# Mutating a nanobody against a glyoxalase-family protein

The target was a glyoxalase/bleomycin resistance protein/dioxygenase from Actinomycetes.

Target sequence: MTGRWPALFSGWRENVVMVTFKINLLVVYTADLDACGEFYGRLGLRFTRERHGSGPEHLAATLADGSVLELYPARSGVPTGRLRLGLTVDPGTTEPPLPPGCHVLQDPDGRTVDLQVGIR

Starting nanobody, numbered sequentially along the chain: QVQLQESGGGLVQAGGSLRLSCKASGIIFKDYATTWYRQAPGKERELVALISRSGYTITVDSVKGRFTISRDNVQNTVYLEMNNLKPEDTAVYYCNANELYFSSQYWGQGTQVTVSS

Co-folded model of the target and the binder:
């Protein structure tokens, strides 16, 4: 048994939470693109309309960290199932306005959104 | 030239009902999300209800169960049915048409709703 504790663990608690992975794309399939577009847009996401080749029109938003959230119409009526999203927005971003703090919302397909509204 | 014209406002006693109309020319409401906003004196304009192109609706908690937004695509008109009106519903009500997150927004001139106690 070797007591091989590197010096960086010897009481130094560097809060280095670095992951080598990040989520860079999330695609959510919805039964109602317009409804979901309005729901997430009213939280502050700025969507653009996109179409790739002969594929369906969909919505794409780039988040502050450069990741992309896309909303796609569900082909054959099979939307993305149960999903819980945690999102953070600045105060005054939502319409209608939400007070600072945590809110639990349901999107039009019944997915849970944990929305954290910052303090002004 | 795009025009949105609100009508149906007026003076009503608390507990009463009104139906606001927003008639469009120059656009087709079916192609727009349509929102009713209101602004009371000294207050900021606030969203009241929205109807998406697909007919999905959002209604704010303060009027939920009392106000209903709807759209008649044949008449090219959006409605706000207001029931059980309260003095705090007193405001100028505005119709807004917005093309799904893009630049085109159109506003009506507003219609006054006054609810007396």
């Amino acid at each position: 048994m070797t007591g091989r504790w590197p010096a960086l663990f010897s009481g130094w608690r560097e809060n280095v939470v670095m992951v080598t992975f990040k989520i860079n794309l999330l695609v959510v399939y919805t039964a109602d693109l317009d409804a979901c577009g309005e729901f997430y847009g009213r939280l502050g996401l700025r969507f653009t309309r996109e179409r790739h080749g002969s594929g369906p029109e969909h919505l794409a938003a780039t988040l502050a960290d450069g990741s992309v959230l896309e909303l796609y119409p569900a082909r054959s009526g099979v939307p993305t199932g149960r999903l819980r999203l945690g999102l953070t927005v600045d105060p005054g971003t939502t319409e209608p306005p939400l007070p600072p703090g945590c809110h639990v919302l349901q999107d039009p397909d019944g997915r849970t959104v944990d929305l954290q509204v910052g303090i002004r | 030239q795009v025009q949105l014209q609100e009508s149906g406002g007026g003076l009503v006693q608390a507990g009463g009902s009104l139906r606001l109309s927003c008639k469009a020319s120059g656009i087709i409401f079916k192609d727009y999300a349509t929102t009713w906003y209101r602004q009371a004196p000294g207050k900021e304009r606030e969203l009241v209800a929205l109807i998406s192109r697909s007919g999905y609706t959002i209604t704010v908690d303060s009027v939920k169960g009392r106000f209903t937004i709807s759209r008649d695509n044949v008449q090219n008109t959006v409605y706000l049915e207001m029931n059980n009106l309260k003095p705090e519903d007193t405001a100028v009500y505005y119709c807004n048409a917005n093309e799904l997150y893009f630049s085109s927004q159109y506003w009506g001139q507003g219609t006054q709703v006054t609810v007396s106690s």

All structures and binding outcomes described here were predicted by computer, and none was measured.

1. The first variant changed the binder's arginine 53 to tryptophan. This CDR2 arginine had rested against the target's Asp34 and formed a salt bridge with it, while lying near the like-charged target Arg49. With the mutation, predicted binding was greatly diminished, and no reliable pose emerged. Losing the charge pair, adding a bulky ring, or both probably outweighed any relief from repulsion.

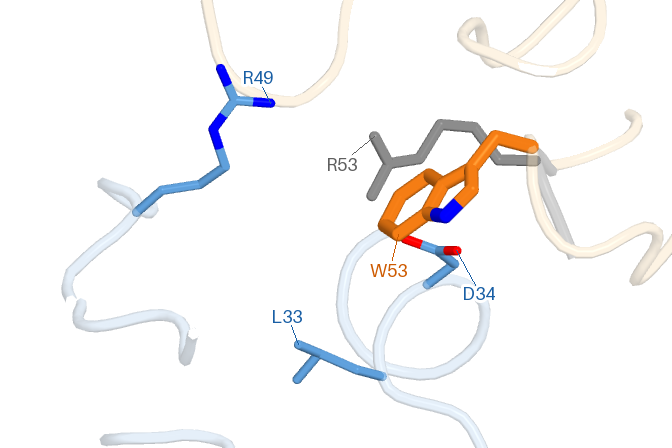
Arginine 53 to tryptophan, overlaid on the parent pose near target Asp34 and Arg49, with the old side chain gray, the new one orange and target residues blue. Each close-up shows one of several predicted models, with close polar atoms joined by dashes; some don't hold up in repeat predictions, and the text doesn't count them.

2. This variant combined two CDR2 mutations, serine 54 to isoleucine and tyrosine 56 to methionine. The serine had hydrogen-bonded to the target's Asp32, and the tyrosine had lain against target Ala35 and Pro108. Given both, the binder was expected to bind far worse. The model could not place it with confidence. Isoleucine cannot make the serine's hydrogen bond and methionine lacks a flat ring, so either could have been responsible.

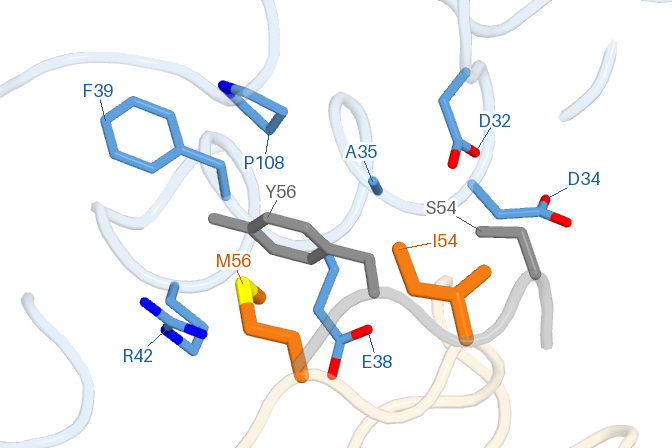
Serine 54 to isoleucine and tyrosine 56 to methionine, with target Asp32, Ala35 and Pro108.

3. Next came threonine 35 to tryptophan in CDR1, together with serine 54 to histidine. The old residues had hydrogen-bonded to the target's Arg42 and Asp32, respectively. Computationally, this variant bound very unfavorably compared with the parent sequence, still the starting nanobody. Its position on the target was uncertain. Two small hydroxyl-bearing side chains had become rings, which may have crowded sites suited to short polar contacts.

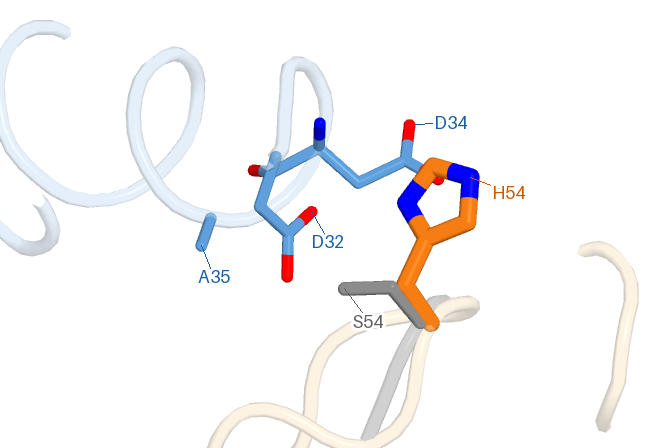
Serine 54 to histidine, overlaid on the parent pose beside target Asp32, Asp34 and Ala35.

4. Leucine 50 to phenylalanine was paired with tyrosine 56 to asparagine, both in CDR2. The leucine had leaned on the target's Glu38, and the tyrosine on target Ala35 and Pro108. Modelled binding fell sharply, with no dependable pose. Asparagine offers little surface to cover alanine and proline, and phenylalanine may have been too large beside the target's helix, but the two effects could not be separated.

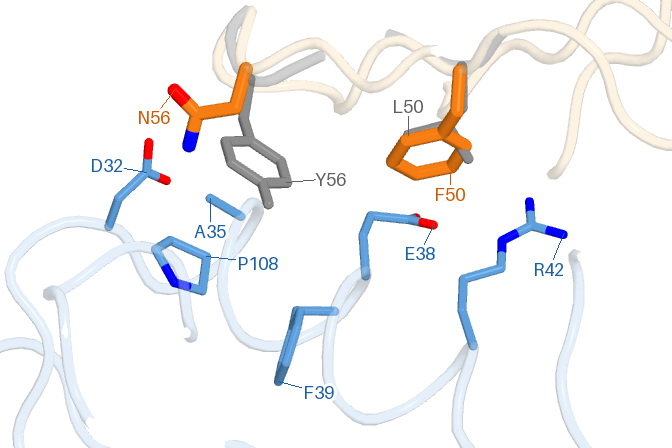
Leucine 50 to phenylalanine and tyrosine 56 to asparagine, overlaid on the parent pose near target Ala35, Glu38 and Pro108.

5. A single CDR1 mutation took alanine 33 to valine. The alanine had only grazed the target's Glu38. With valine there, the binder was predicted to bind much worse, and it found no convincing position. So light a contact does not explain such a large loss, although there may simply have been no room for two more methyl groups.

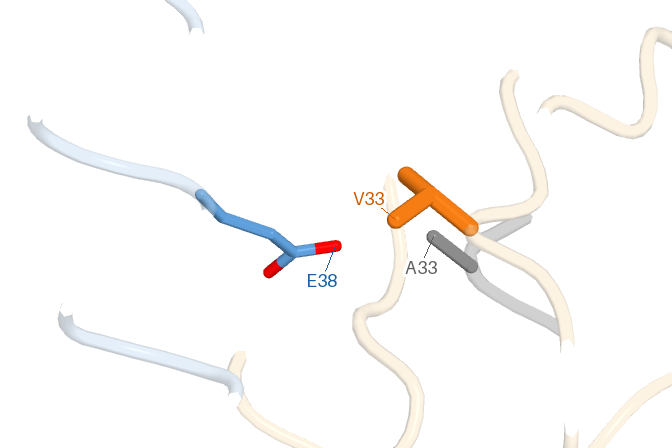
Alanine 33 to valine, next to target Glu38.

6. This variant carried alanine 33 to arginine and arginine 53 to lysine. The alanine had sat at the edge of the target's Glu38, while the arginine had formed the salt bridge to target Asp34. In the calculations, the pair compared very poorly with the parent sequence. No trustworthy complex was obtained, even though both new residues could in principle pair with those acids. Crowding at position 33 or the loss of arginine's broad, flat charged group could each account for this.

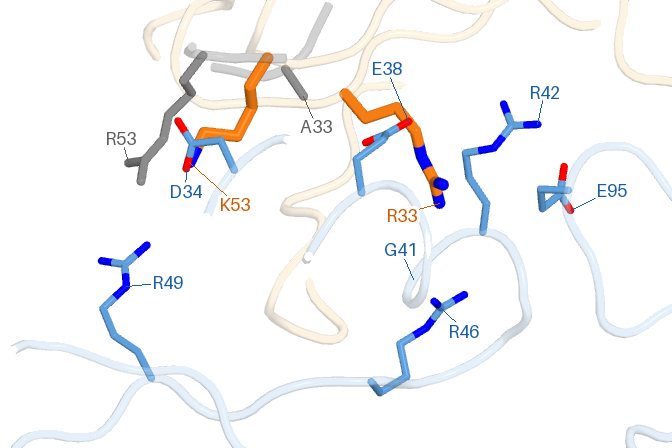
Alanine 33 to arginine and arginine 53 to lysine, with target Asp34, Glu38, Arg42 and Arg49.

7. In CDR3, tyrosine 101 to valine was combined with phenylalanine 102 to glycine. The tyrosine had contacted the target's Gly37, Phe47 and Leu59, and the phenylalanine had rested on target Arg49. Predicted binding was greatly enhanced, and this variant became the parent sequence. Val101 now nestled against Glu38, Gly41 and Arg42 on the target's helix, while Gly102 just brushed target Arg46. The binder's Leu100 gained contacts with target Thr48 and Arg49, and its Leu50 with target Arg42. Removing the two rings apparently let the loop settle differently, though neither mutation could be credited alone.

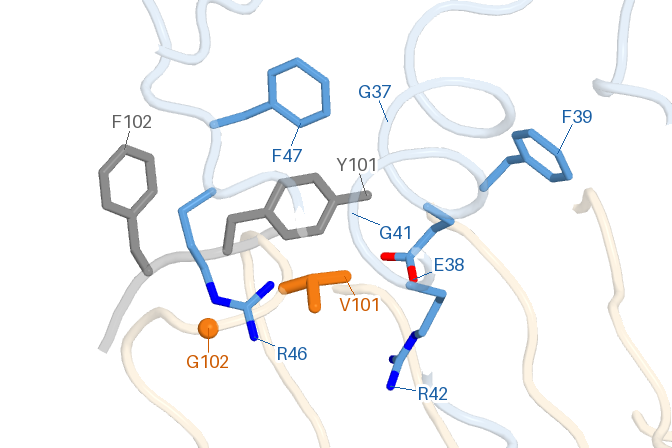
Tyrosine 101 to valine and phenylalanine 102 to glycine, with target Glu38, Gly41, Arg42 and Arg46.

8. The next mutation was tyrosine 56 to histidine, at the CDR2 position that covered the target's Ala35 and Pro108. Given histidine, the binder was expected to bind far worse than the new parent sequence. The prediction did not settle on a credible pose. Histidine is aromatic but smaller and more polar than tyrosine, so it probably made a poor cover for this nonpolar patch.

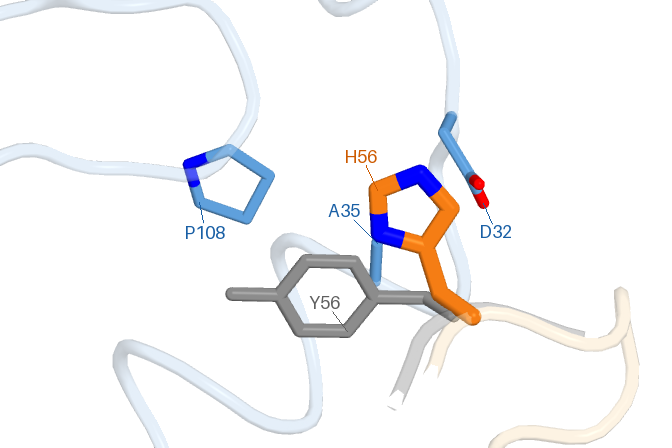
Tyrosine 56 to histidine, overlaid on the parent pose near target Asp32, Ala35 and Pro108.

9. Another variant changed tyrosine 56 to tryptophan, again replacing the ring that lay on the target's Ala35 and Pro108. Computationally, it bound favorably compared with the parent sequence, and the mutation was carried forward. Trp56 kept both contacts and also reached target Glu38 and Phe39. The larger ring likely covered more of the patch, which would fit the poor predictions for variants with histidine, asparagine or methionine here.

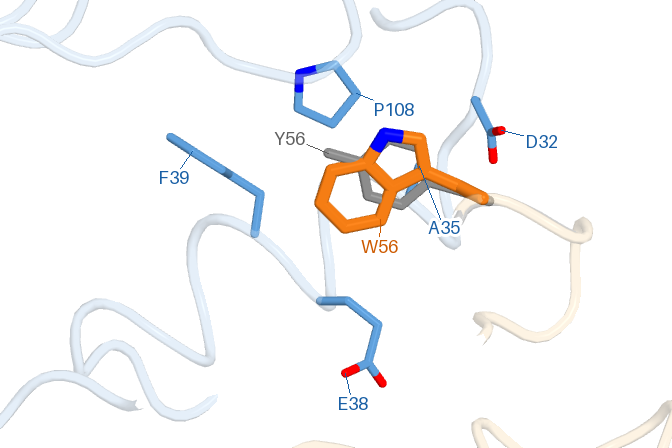
Tyrosine 56 to tryptophan, with target Ala35, Glu38, Phe39 and Pro108.

10. Two CDR3 mutations followed, asparagine 98 to threonine and valine 101 to tyrosine. The asparagine had lightly touched the target's Glu38 and Arg42, and the valine had sat against target Glu38, Gly41 and Arg42. Modelled binding was strongly diminished. Thr98 made no consistent contact, and Tyr101 lay against target Arg49 instead of the helix. The binder's Leu100 traded target Arg49 for Glu38, its Thr35 lost the hydrogen bond to target Arg42, and its Ser52 came away from target Asp34. Tyrosine may not have fitted the valine's site, but the threonine could also have contributed.

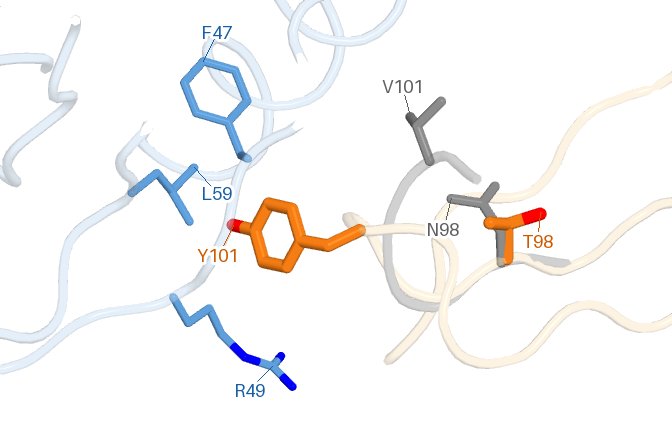
Asparagine 98 to threonine and valine 101 to tyrosine, with the parent overlaid on the new pose near target Phe47, Arg49 and Leu59.

11. This variant changed glycine 102 to proline, at a CDR3 position that had only skimmed the target's Arg46. With proline, the binder was predicted to bind much worse. Pro102 had no lasting contact, and its neighbors shifted. Binder Val101 left target Glu38 for Phe47 and Thr48, and binder Leu100 left target Arg49 for Gly37. The contact between binder Ser52 and target Asp34 also disappeared. Proline restricts the backbone, so it probably forced the loop into a less suitable shape.

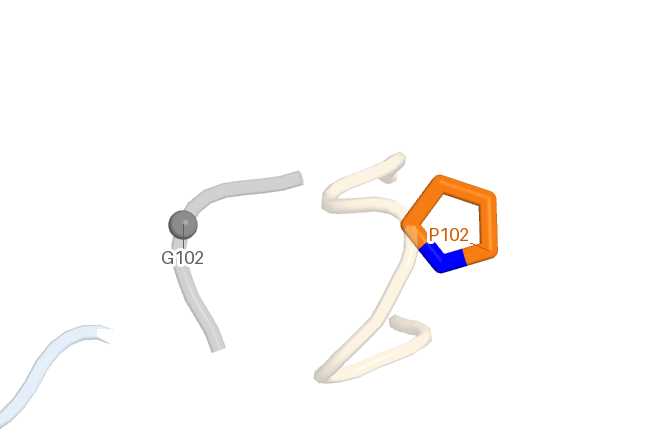
Glycine 102 to proline, with the parent overlaid on the new pose and no target residue close enough to draw.

12. Isoleucine 58 to leucine in CDR2 was made alongside glycine 102 to phenylalanine. The isoleucine had made no regular contact with the target, and the glycine had been just within reach of target Arg46. In the calculations, this variant compared favorably with the parent sequence and replaced it. Leu58 grazed target Pro96, while Phe102 lightly touched target Gly41, Arg46 and Glu95. These faint contacts did not clearly explain the gain or show which mutation supplied it. Since Phe102 was the original residue, its return suggested that valine had been the more important change in variant 7.

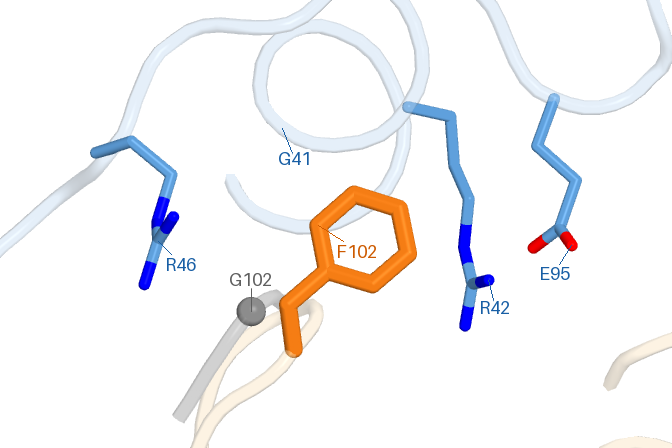
Glycine 102 to phenylalanine, with target Gly41, Arg42, Arg46 and Glu95.

13. The next variant took valine 101 to glutamine, replacing the side chain tucked against the target's Glu38, Gly41 and Arg42. Predicted binding was diminished. Gln101 held no stable contact, binder Asn98 lost a hydrogen bond to target Glu38, and binder Leu100 lost touch with target Thr48. Despite the charged residues around it, this site seemed to suit a compact nonpolar group, which can lie close to the helix where glycine leaves room.

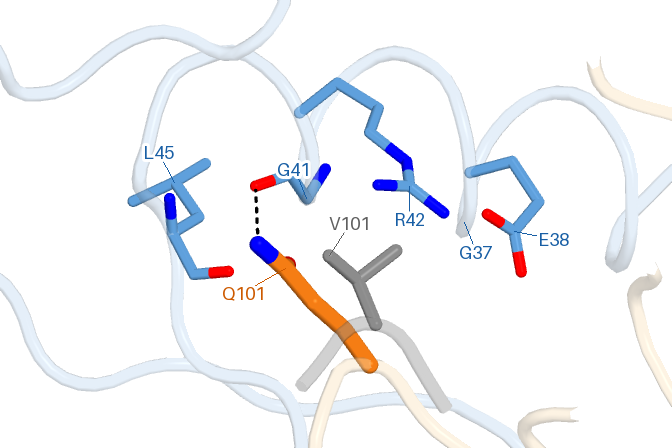
Valine 101 to glutamine, with target Gly37, Glu38, Gly41 and Arg42.

14. Serine 54 to isoleucine was then tested on its own, removing the hydroxyl that bonded to the target's Asp32. Given this mutation, the binder was expected to bind far worse, and no reliable pose was found. A bulkier, greasy side chain beside an aspartate probably cost both the hydrogen bond and a close fit. This mutation alone might have been enough to explain variant 2.

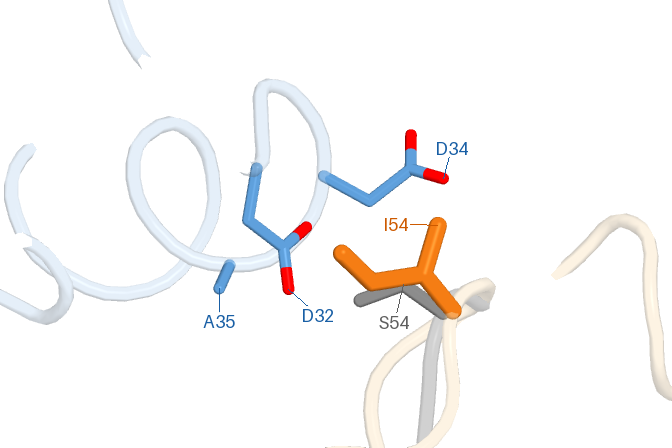
Serine 54 to isoleucine, overlaid on the parent pose near target Asp32, Asp34 and Ala35.

15. Another variant changed serine 54 to threonine, adding a methyl group to the residue that hydrogen-bonded to the target's Asp32. Computationally, it bound very unfavorably compared with the parent sequence. Yet Thr54 kept the hydrogen bond and also pressed against Asp32, so the contacts did not explain the loss. Branching may have been awkward in this part of the loop, and a hydroxyl alone was evidently not enough.

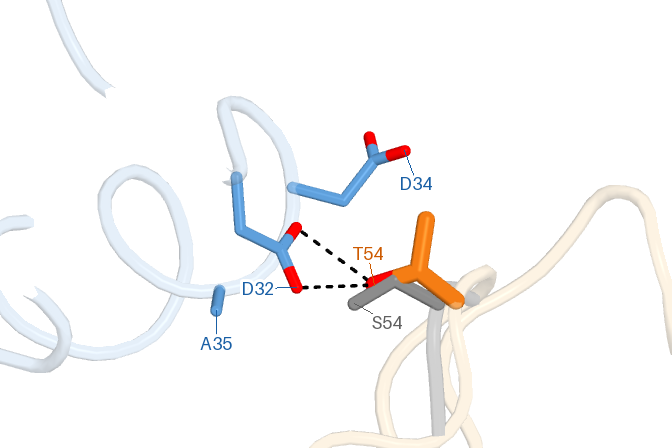
Threonine in place of serine 54, with target Asp32, Asp34 and Ala35.

16. Alanine 33 to glutamate was combined with valine 101 to leucine. In the parent sequence, the alanine now rested on the target's Glu38, and the valine on target Glu38, Gly41 and Arg42. Modelled binding dropped steeply, leaving the pose unresolved. Glutamate would have brought both bulk and a like charge up to Glu38, and leucine may have been too long for the valine's site. Their shares of the loss remained unknown.

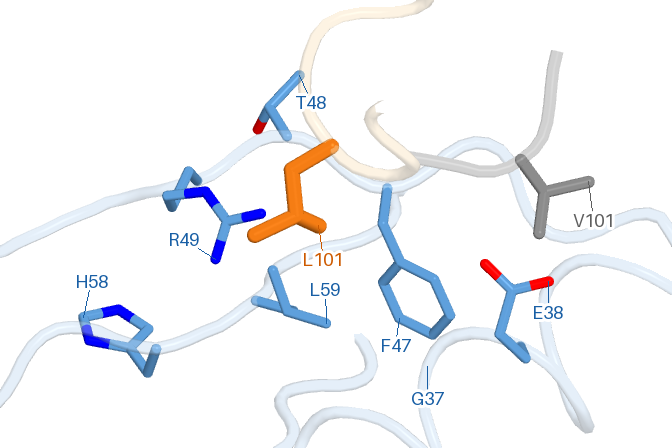
Valine 101 to leucine, overlaid on the parent pose near target Gly37, Glu38, Phe47 and Leu59.

17. This variant changed serine 54 to aspartate, again at the hydrogen bond to the target's Asp32. With aspartate, the binder was predicted to bind much worse, and it could not be placed confidently. The mutation exchanged a hydrogen-bond donor for a negative charge near target Asp32 and Asp34, which probably repelled it. Like every other replacement tried here, it was also larger than serine.

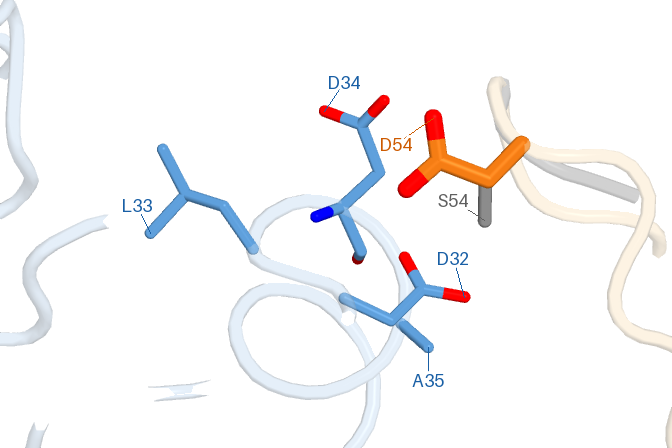
Serine 54 to aspartate, overlaid on the parent pose beside target Asp32 and Asp34.

The best design overall was variant 12, which had a confidently modelled interface and was predicted to bind far better than the starting nanobody. It differed from the start by three mutations: tyrosine 56 to tryptophan, isoleucine 58 to leucine and tyrosine 101 to valine.

Final sequence: QVQLQESGGGLVQAGGSLRLSCKASGIIFKDYATTWYRQAPGKERELVALISRSGWTLTVDSVKGRFTISRDNVQNTVYLEMNNLKPEDTAVYYCNANELVFSSQYWGQGTQVTVSS

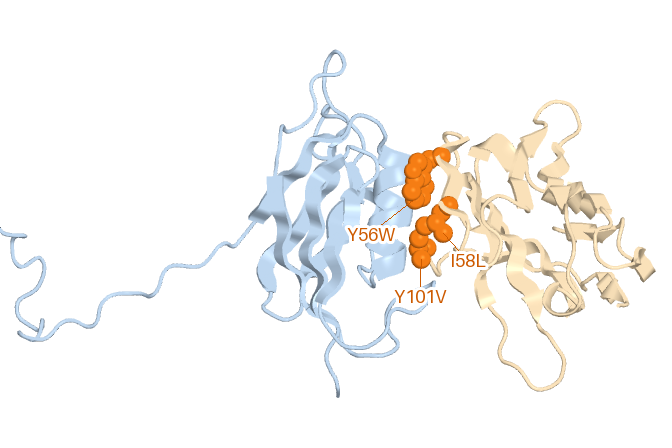
The final complex, with the target pale blue, the binder pale orange and the side chains that differ from the start shown as orange spheres.

For this target, the predictions favored a binder that gripped the helical stretch from Asp34 to Arg42 with closely fitted side chains. They preferred a large aromatic at binder position 56, over target Ala35, Phe39 and Pro108, and a compact valine at 101, against target Glu38, Gly41 and Arg42. Beside these, the binder's Leu100 covered target Thr48, Arg49 and Leu59, its Leu50 met target Arg42, and its Ala33 fitted against target Glu38.

The favored polar contacts were binder Arg53 paired with target Asp34 and binder Ser54 bonded to target Asp32. The binder's Thr35, Tyr37 and Asn98 all hydrogen-bonded to target Arg42, with Asn98 also bonding to Glu38. In the framework, Tyr37, Leu47 and Val60 met the target's loop at Glu95 and Pro96, although these positions were never varied.

The predictions argued against anything larger than alanine at binder position 33 or serine at 54, tryptophan at 53, smaller or more polar residues at 56, longer side chains at 101, and proline at 102. They also discouraged negative charges facing the target's Asp32, Asp34 and Glu38. Some of these warnings rested on paired mutations and are correspondingly less certain.